Student: The target is ribosomal protein bL25 from Ehrlichia ruminantium. Its site consists mostly of strands and loops.

Target: MTDQTIVKMNAELRNSVGTGPSRTLRRNGAIPAVVYGKHRSPLSIYLSDREFLSKYRSAALSTHLIELEIGEKKEYVLMRDIQKHPVTDRIQHVDFQFIDHGTEIKIEVPLVFVNEQRCVGVKKGGVLNILHRTLHIKCLPNAILQSIEVDLANLTIGHSIHVSDLNLPSEVTVVMKEHNPTLVTISGTSSDQDTSGGESSGTTTSED

Starting binder: GYDGYSAYELFLIMLRYIANENYEKVYEILLSITEKQAEDMRKIFKYYRDEIGPYLSNDEQGRVWRLYWIFLAVIEDQ

Structure prediction before any mutation:
Amino acid sequence: MTDQTIVKMNAELRNSVGTGPSRTLRRNGAIPAVVYGKHRSPLSIYLSDREFLSKYRSAALSTHLIELEIGEKKEYVLMRDIQKHPVTDRIQHVDFQFIDHGTEIKIEVPLVFVNEQRCVGVKKGGVLNILHRTLHIKCLPNAILQSIEVDLANLTIGHSIHVSDLNLPSEVTVVMKEHNPTLVTISGTSSDQDTSGGESSGTTTSED
Amino acid sequence: GYDGYSAYELFLIMLRYIANENYEKVYEILLSITEKQAEDMRKIFKYYRDEIGPYLSNDEQGRVWRLYWIFLAVIEDQ
């Protein structure tokens, strides 16, 4: 039915710009937007409020390639930012960045931590410490990941999961400040000071 | 050019152009700044994010974020 990897949207070039015209657009059910990029002149456009909200509610647009139909032309973009009204929560403005299909892009992809309830370390009273909630990746537009799963099931107290432990596609490169950062750890807890006689028989180093 | 301007002066000028949605002028400025001005501008964005942001109106915050993203796209090859 629809293209699940590419979100399609209609847009129109703006005839007039500035605060007054933008307020008028918003009153008429439209959202002012801009498209920018290094090798392209910026475009001032507007979107249908209804159409944008429909797509926004159905998908995480920041990790989807978007096909903007601007008049008769199609432009491929990523959504970079949304400005919302602080009281009404209505969308005031949207930023897009031009995408060249042959050029790698950098995106921030959320980490999804799964199987916490089956996690060995947590079952033994360990404390889960999430050090990164997203990863910066570099990939071609056709290889964009919407999320990255981190399986916690076998993580024990005193152990960590690093970027190198992830099964990422070969098309994706992690771009992080440090080499092989730690994503999540399980530490021992001071709540184990309970003197009820039930000692954790595991040690922090049992799973080298 | 813009060699006689501080990075902060250019930052404010570009915010005014963004308020008027004159993105071509923002590009003109960004493509002509020196490495020193770009470096100082990174510090200004950090300062605005960390210290000033909470005191800005919603519209001002939106314009600062938009300038930041344009800066990344044009200067940092993002």

Tutor: All structures and binding effects here are computed, not measured. Each binder mutant is compared with the reference, the best design so far.

Student: Binder Y27 touches target Y36, G37 and P42; W69 touches target Y36, R80 and D81. What does Y27W/W69V do?

Tutor: It is predicted to destabilize the complex greatly. W27 keeps a hydrogen bond to target G37, but V69 misses target D81. Valine may be too short, though neither edit is isolated.

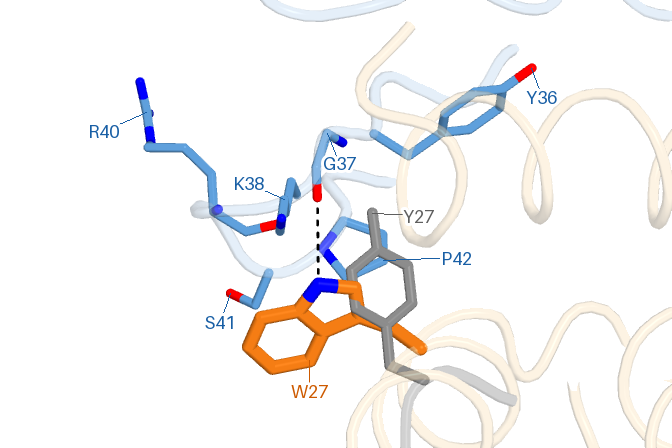
Y27W near target G37, R40 and P42, with the old side chain gray, the new orange and target residues blue. Here and below, any dashes link polar atoms that lie close in one sampled model; the discussion ignores those that don't recur across predictions.

Student: And Y27Q/Q78D? Y27 hydrogen-bonds to target G37's backbone; Q78 touches target Q97 and K106.

Tutor: The predicted effect is about neutral, so the reference stays. Q27 adds bonds to the target's K38 and R40 backbone, and D78 pairs with target K138. Binder D77 loses its salt bridge, perhaps offsetting those gains.

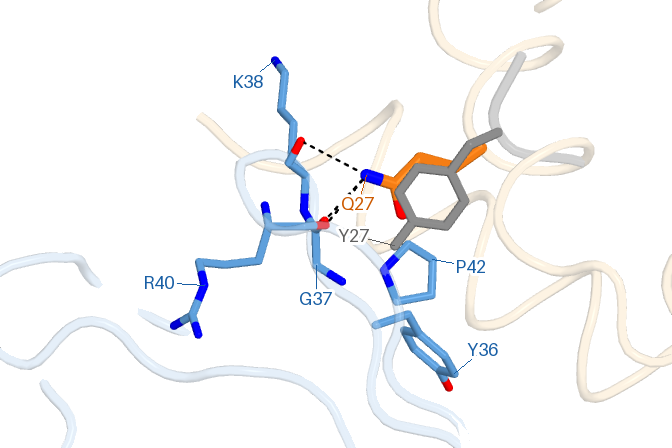
Y27Q near target G37, K38 and R40.

Student: What about Y27V/G62Q/I70W? Y27 rests against target P42, G62 grazes target Q83, and I70 meets target Y36.

Tutor: It underperforms badly in silico. No reliable binding arrangement emerges, so contacts cannot explain why.

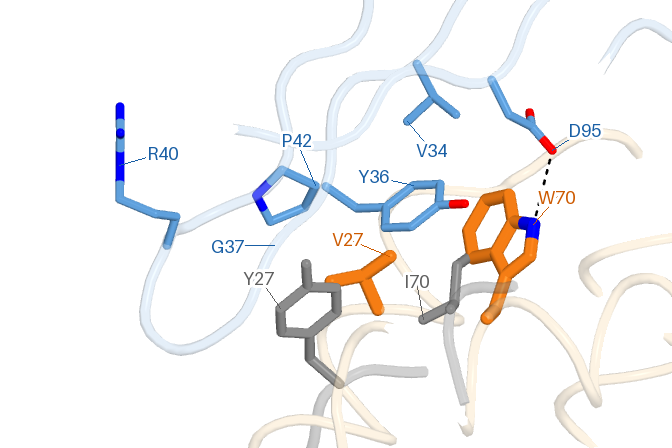
Y27V/I70W near target Y36, G37 and P42.

Student: And W65Q/W69Y/Q78Y? On the target, W65 grazes D81, W69 meets Y36, R80 and D81, and Q78 meets Q97 and K106.

Tutor: This mutant is expected to be a stronger binder and becomes the reference. Q65 hydrogen-bonds to target D81, Y69 retains target Y36 and D81, and Y78 lies against target K106. A polar partner plausibly suits the aspartate, but credit cannot be assigned.

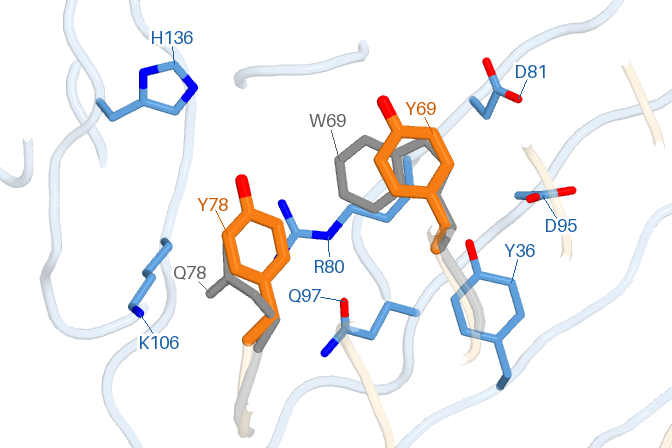
Q78Y/W69Y near target Y36, D81 and K106.

Student: How does Y23T/R66L/Y78Q fare? Y23 touches target V34 and P42, R66 bonds to target Q83, H93 and D95, and Y78 meets target K106.

Tutor: The predicted effect is strongly negative, and the binder's placement is uncertain. Leucine cannot supply arginine's salt bridge or hydrogen bonds, which may contribute.

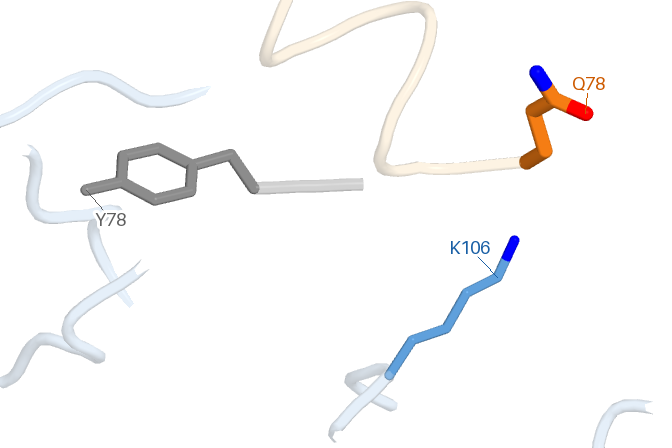
Y78Q near target K106, with the old binder laid onto the new pose.

Student: And Y23F/E24L/D77Q? Y23 and E24 both touch target P42, while D77 pairs with target K38.

Tutor: It is expected to hurt greatly. Without a dependable structure the cause stays open, though the edits remove a hydroxyl and two negative charges.

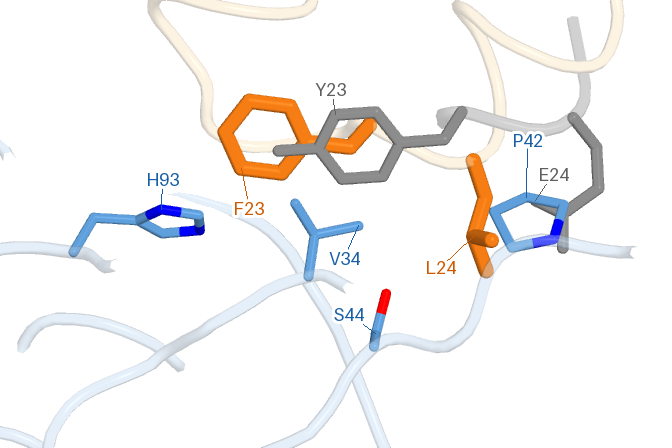
Y23F/E24L near target V34 and P42.

Student: What of Y23L/R66Q/A73S? Y23 covers target V34, R66 pairs with target D95, and A73 touches target Y36 and Q97.

Tutor: A far weaker binder is expected, with no trustworthy placement. Losing the aromatic ring or the charge could matter, as could making position 73 polar.

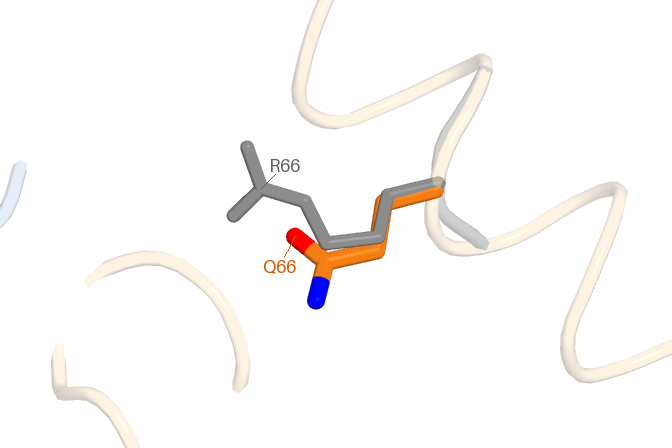
R66Q, with the old binder laid onto the new pose and no target residue close enough to draw.

Student: And R66T/A73L/Y78E? R66 and A73 have those same partners, and Y78 leans on target K106.

Tutor: It is predicted to destabilize the complex severely. L73 adds target G37 and E78 pairs with target K106, but T66 keeps only target D95, without a salt bridge. Losing arginine's network may outweigh the additions.

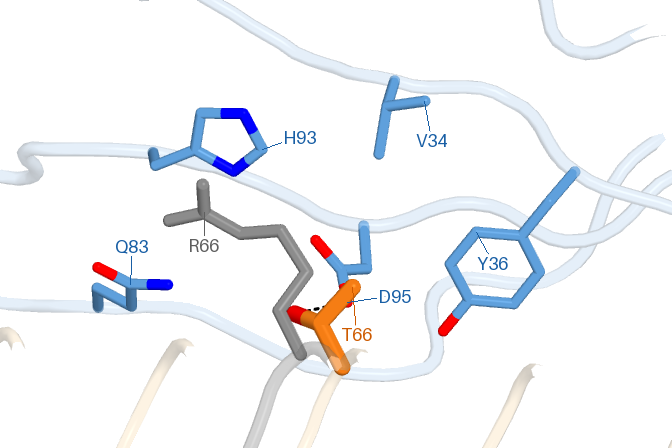
R66T near target Q83, H93 and D95.

Student: What does Y27H/Q65R do? Y27 touches target Y36, G37 and P42; Q65 hydrogen-bonds to target D81.

Tutor: It outperforms the reference in silico, and both edits carry forward. H27 bonds to the target backbone at G37, K38 and R40, while R65 forms a salt bridge with target D81. Q27 makes similar bonds in a neutral mutant, so the charge pair may matter more.

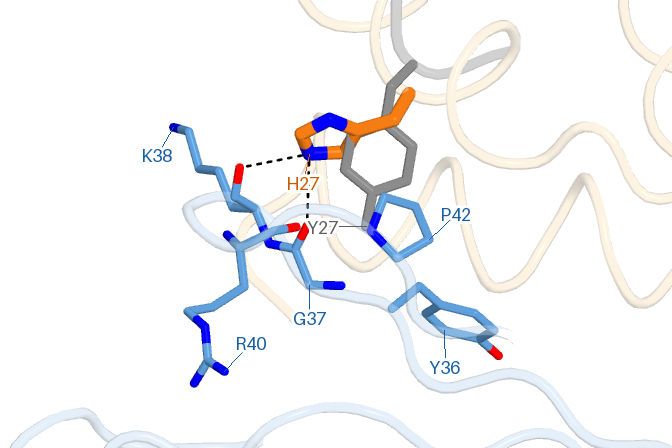
Y27H near target G37, K38 and R40.

Student: And N20Q/R65N/R66Q? N20 skims target V17 and G18; the arginines pair with target D81 and D95.

Tutor: The predicted effect is negative. Q20 stays peripheral, N65 has no lasting contact, and Q66 holds only target D95. Neutral amides probably serve these aspartates less well than arginines.

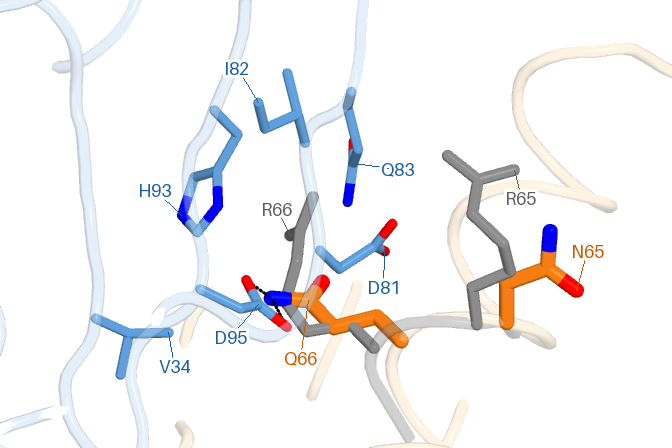
R66Q/R65N near target D81, Q83 and D95.

Student: How about E21S/R66N/Y78D? E21 pairs with target R14 and contacts target V17, G18 and S22. R66 bonds to target Q83, H93 and D95, and Y78 to target K106's backbone.

Tutor: It underperforms by a wide margin in silico. S21 keeps only target V17, and N66 only target D95. D78 gains a salt bridge to target K138, apparently too little to replace two polar networks.

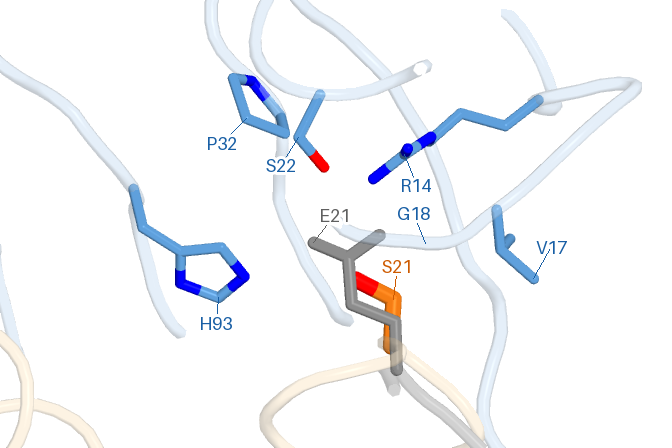
E21S near target R14, V17 and S22.

Student: And N20K/Y78Q? N20 brushes target V17 and G18, and Y78 sits against target K106.

Tutor: Predicted binding is essentially unchanged, and the reference stands. K20 remains marginal, while Q78 hydrogen-bonds to target K38 and binder D77 loses its salt bridge there, possibly an even trade.

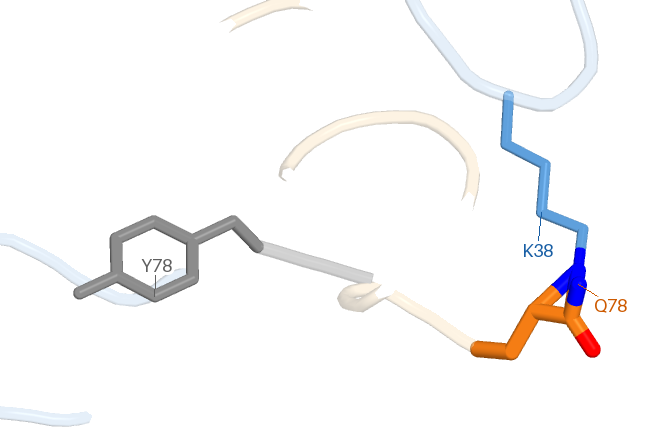
Y78Q near target K38, with the old binder laid onto the new pose.

Student: What about E21G/Y69W/Y78Q? E21 pairs with target R14, Y69 touches target Y36, R80 and D81, and Y78 meets target K106.

Tutor: It is expected to hurt. W69 keeps the same partners, but G21 and Q78 hardly reach the target. Since Y78Q also appears in a neutral mutant, losing glutamate is the likelier cause.

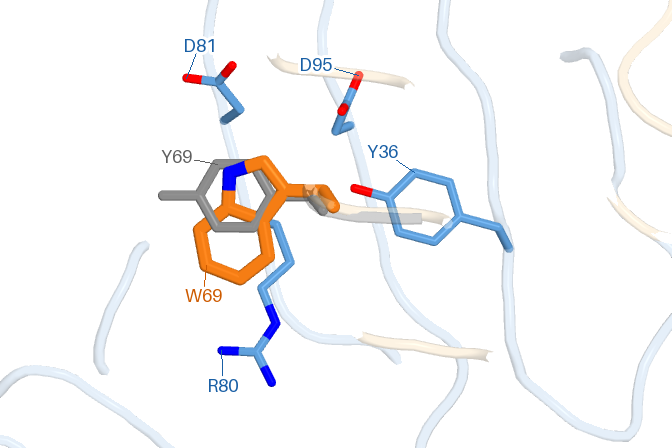
Y69W near target Y36, R80 and D81.

Student: And E21Q/R65F? The old residues form salt bridges with target R14 and D81, respectively.

Tutor: This mutant is expected to be a much weaker binder. Q21 still hydrogen-bonds to target R14, G18 and S22, while F65 only grazes target D81. Both salt bridges vanish, suggesting that charge matters at one or both positions.

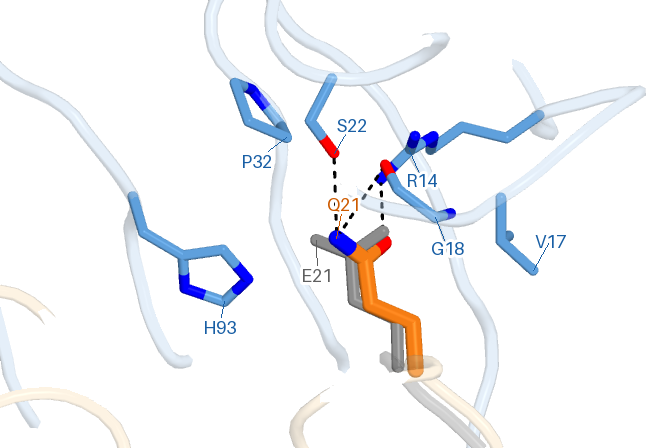
E21Q near target R14, G18 and S22.

Student: How does N20K/Y69W/V74I fare? N20 skims target V17 and G18, Y69 meets target Y36, R80 and D81, and V74 grazes target G37 and K38.

Tutor: It is predicted to stabilize the complex and becomes the reference. K20 stays peripheral, W69 adds a hydrogen bond to target R80's backbone, and I74 settles against target K38. The indole NH and the larger aliphatic side chain may both contribute.

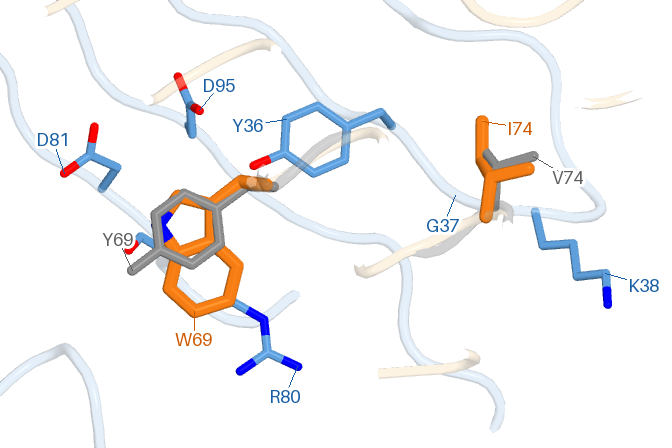
Y69W/V74I near target Y36, K38 and R80.

Student: Which design is best overall?

Tutor: That one, which far outperforms the start in silico. It carries N20K/Y27H/W65R/V74I/Q78Y, with W69 restored.

Its sequence: GYDGYSAYELFLIMLRYIAKENYEKVHEILLSITEKQAEDMRKIFKYYRDEIGPYLSNDEQGRVRRLYWIFLAIIEDY

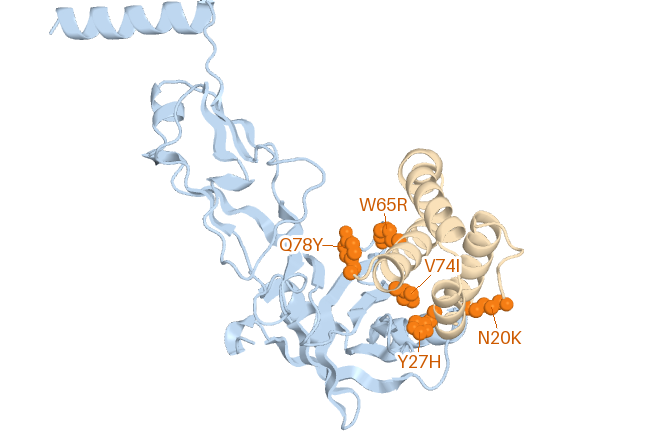
The final complex, with the target pale blue, the binder pale orange and side chains differing from the start as orange spheres.

Student: What does this target want from a binder?

Tutor: The predictions favor complementary charges: glutamate at binder position 21 for target R14, and arginines at 65 and 66 for target D81 and D95. They also favor a polar residue at 27 for the target's loop backbone, an aromatic at 69 against target Y36, and possibly isoleucine at 74. Binder Y23 is best retained against target V34 and P42, while 20 and 78 seem more tolerant.

They argue against removing those charges or shrinking 69 to valine. Because every mutant combines edits, each preference remains an inference.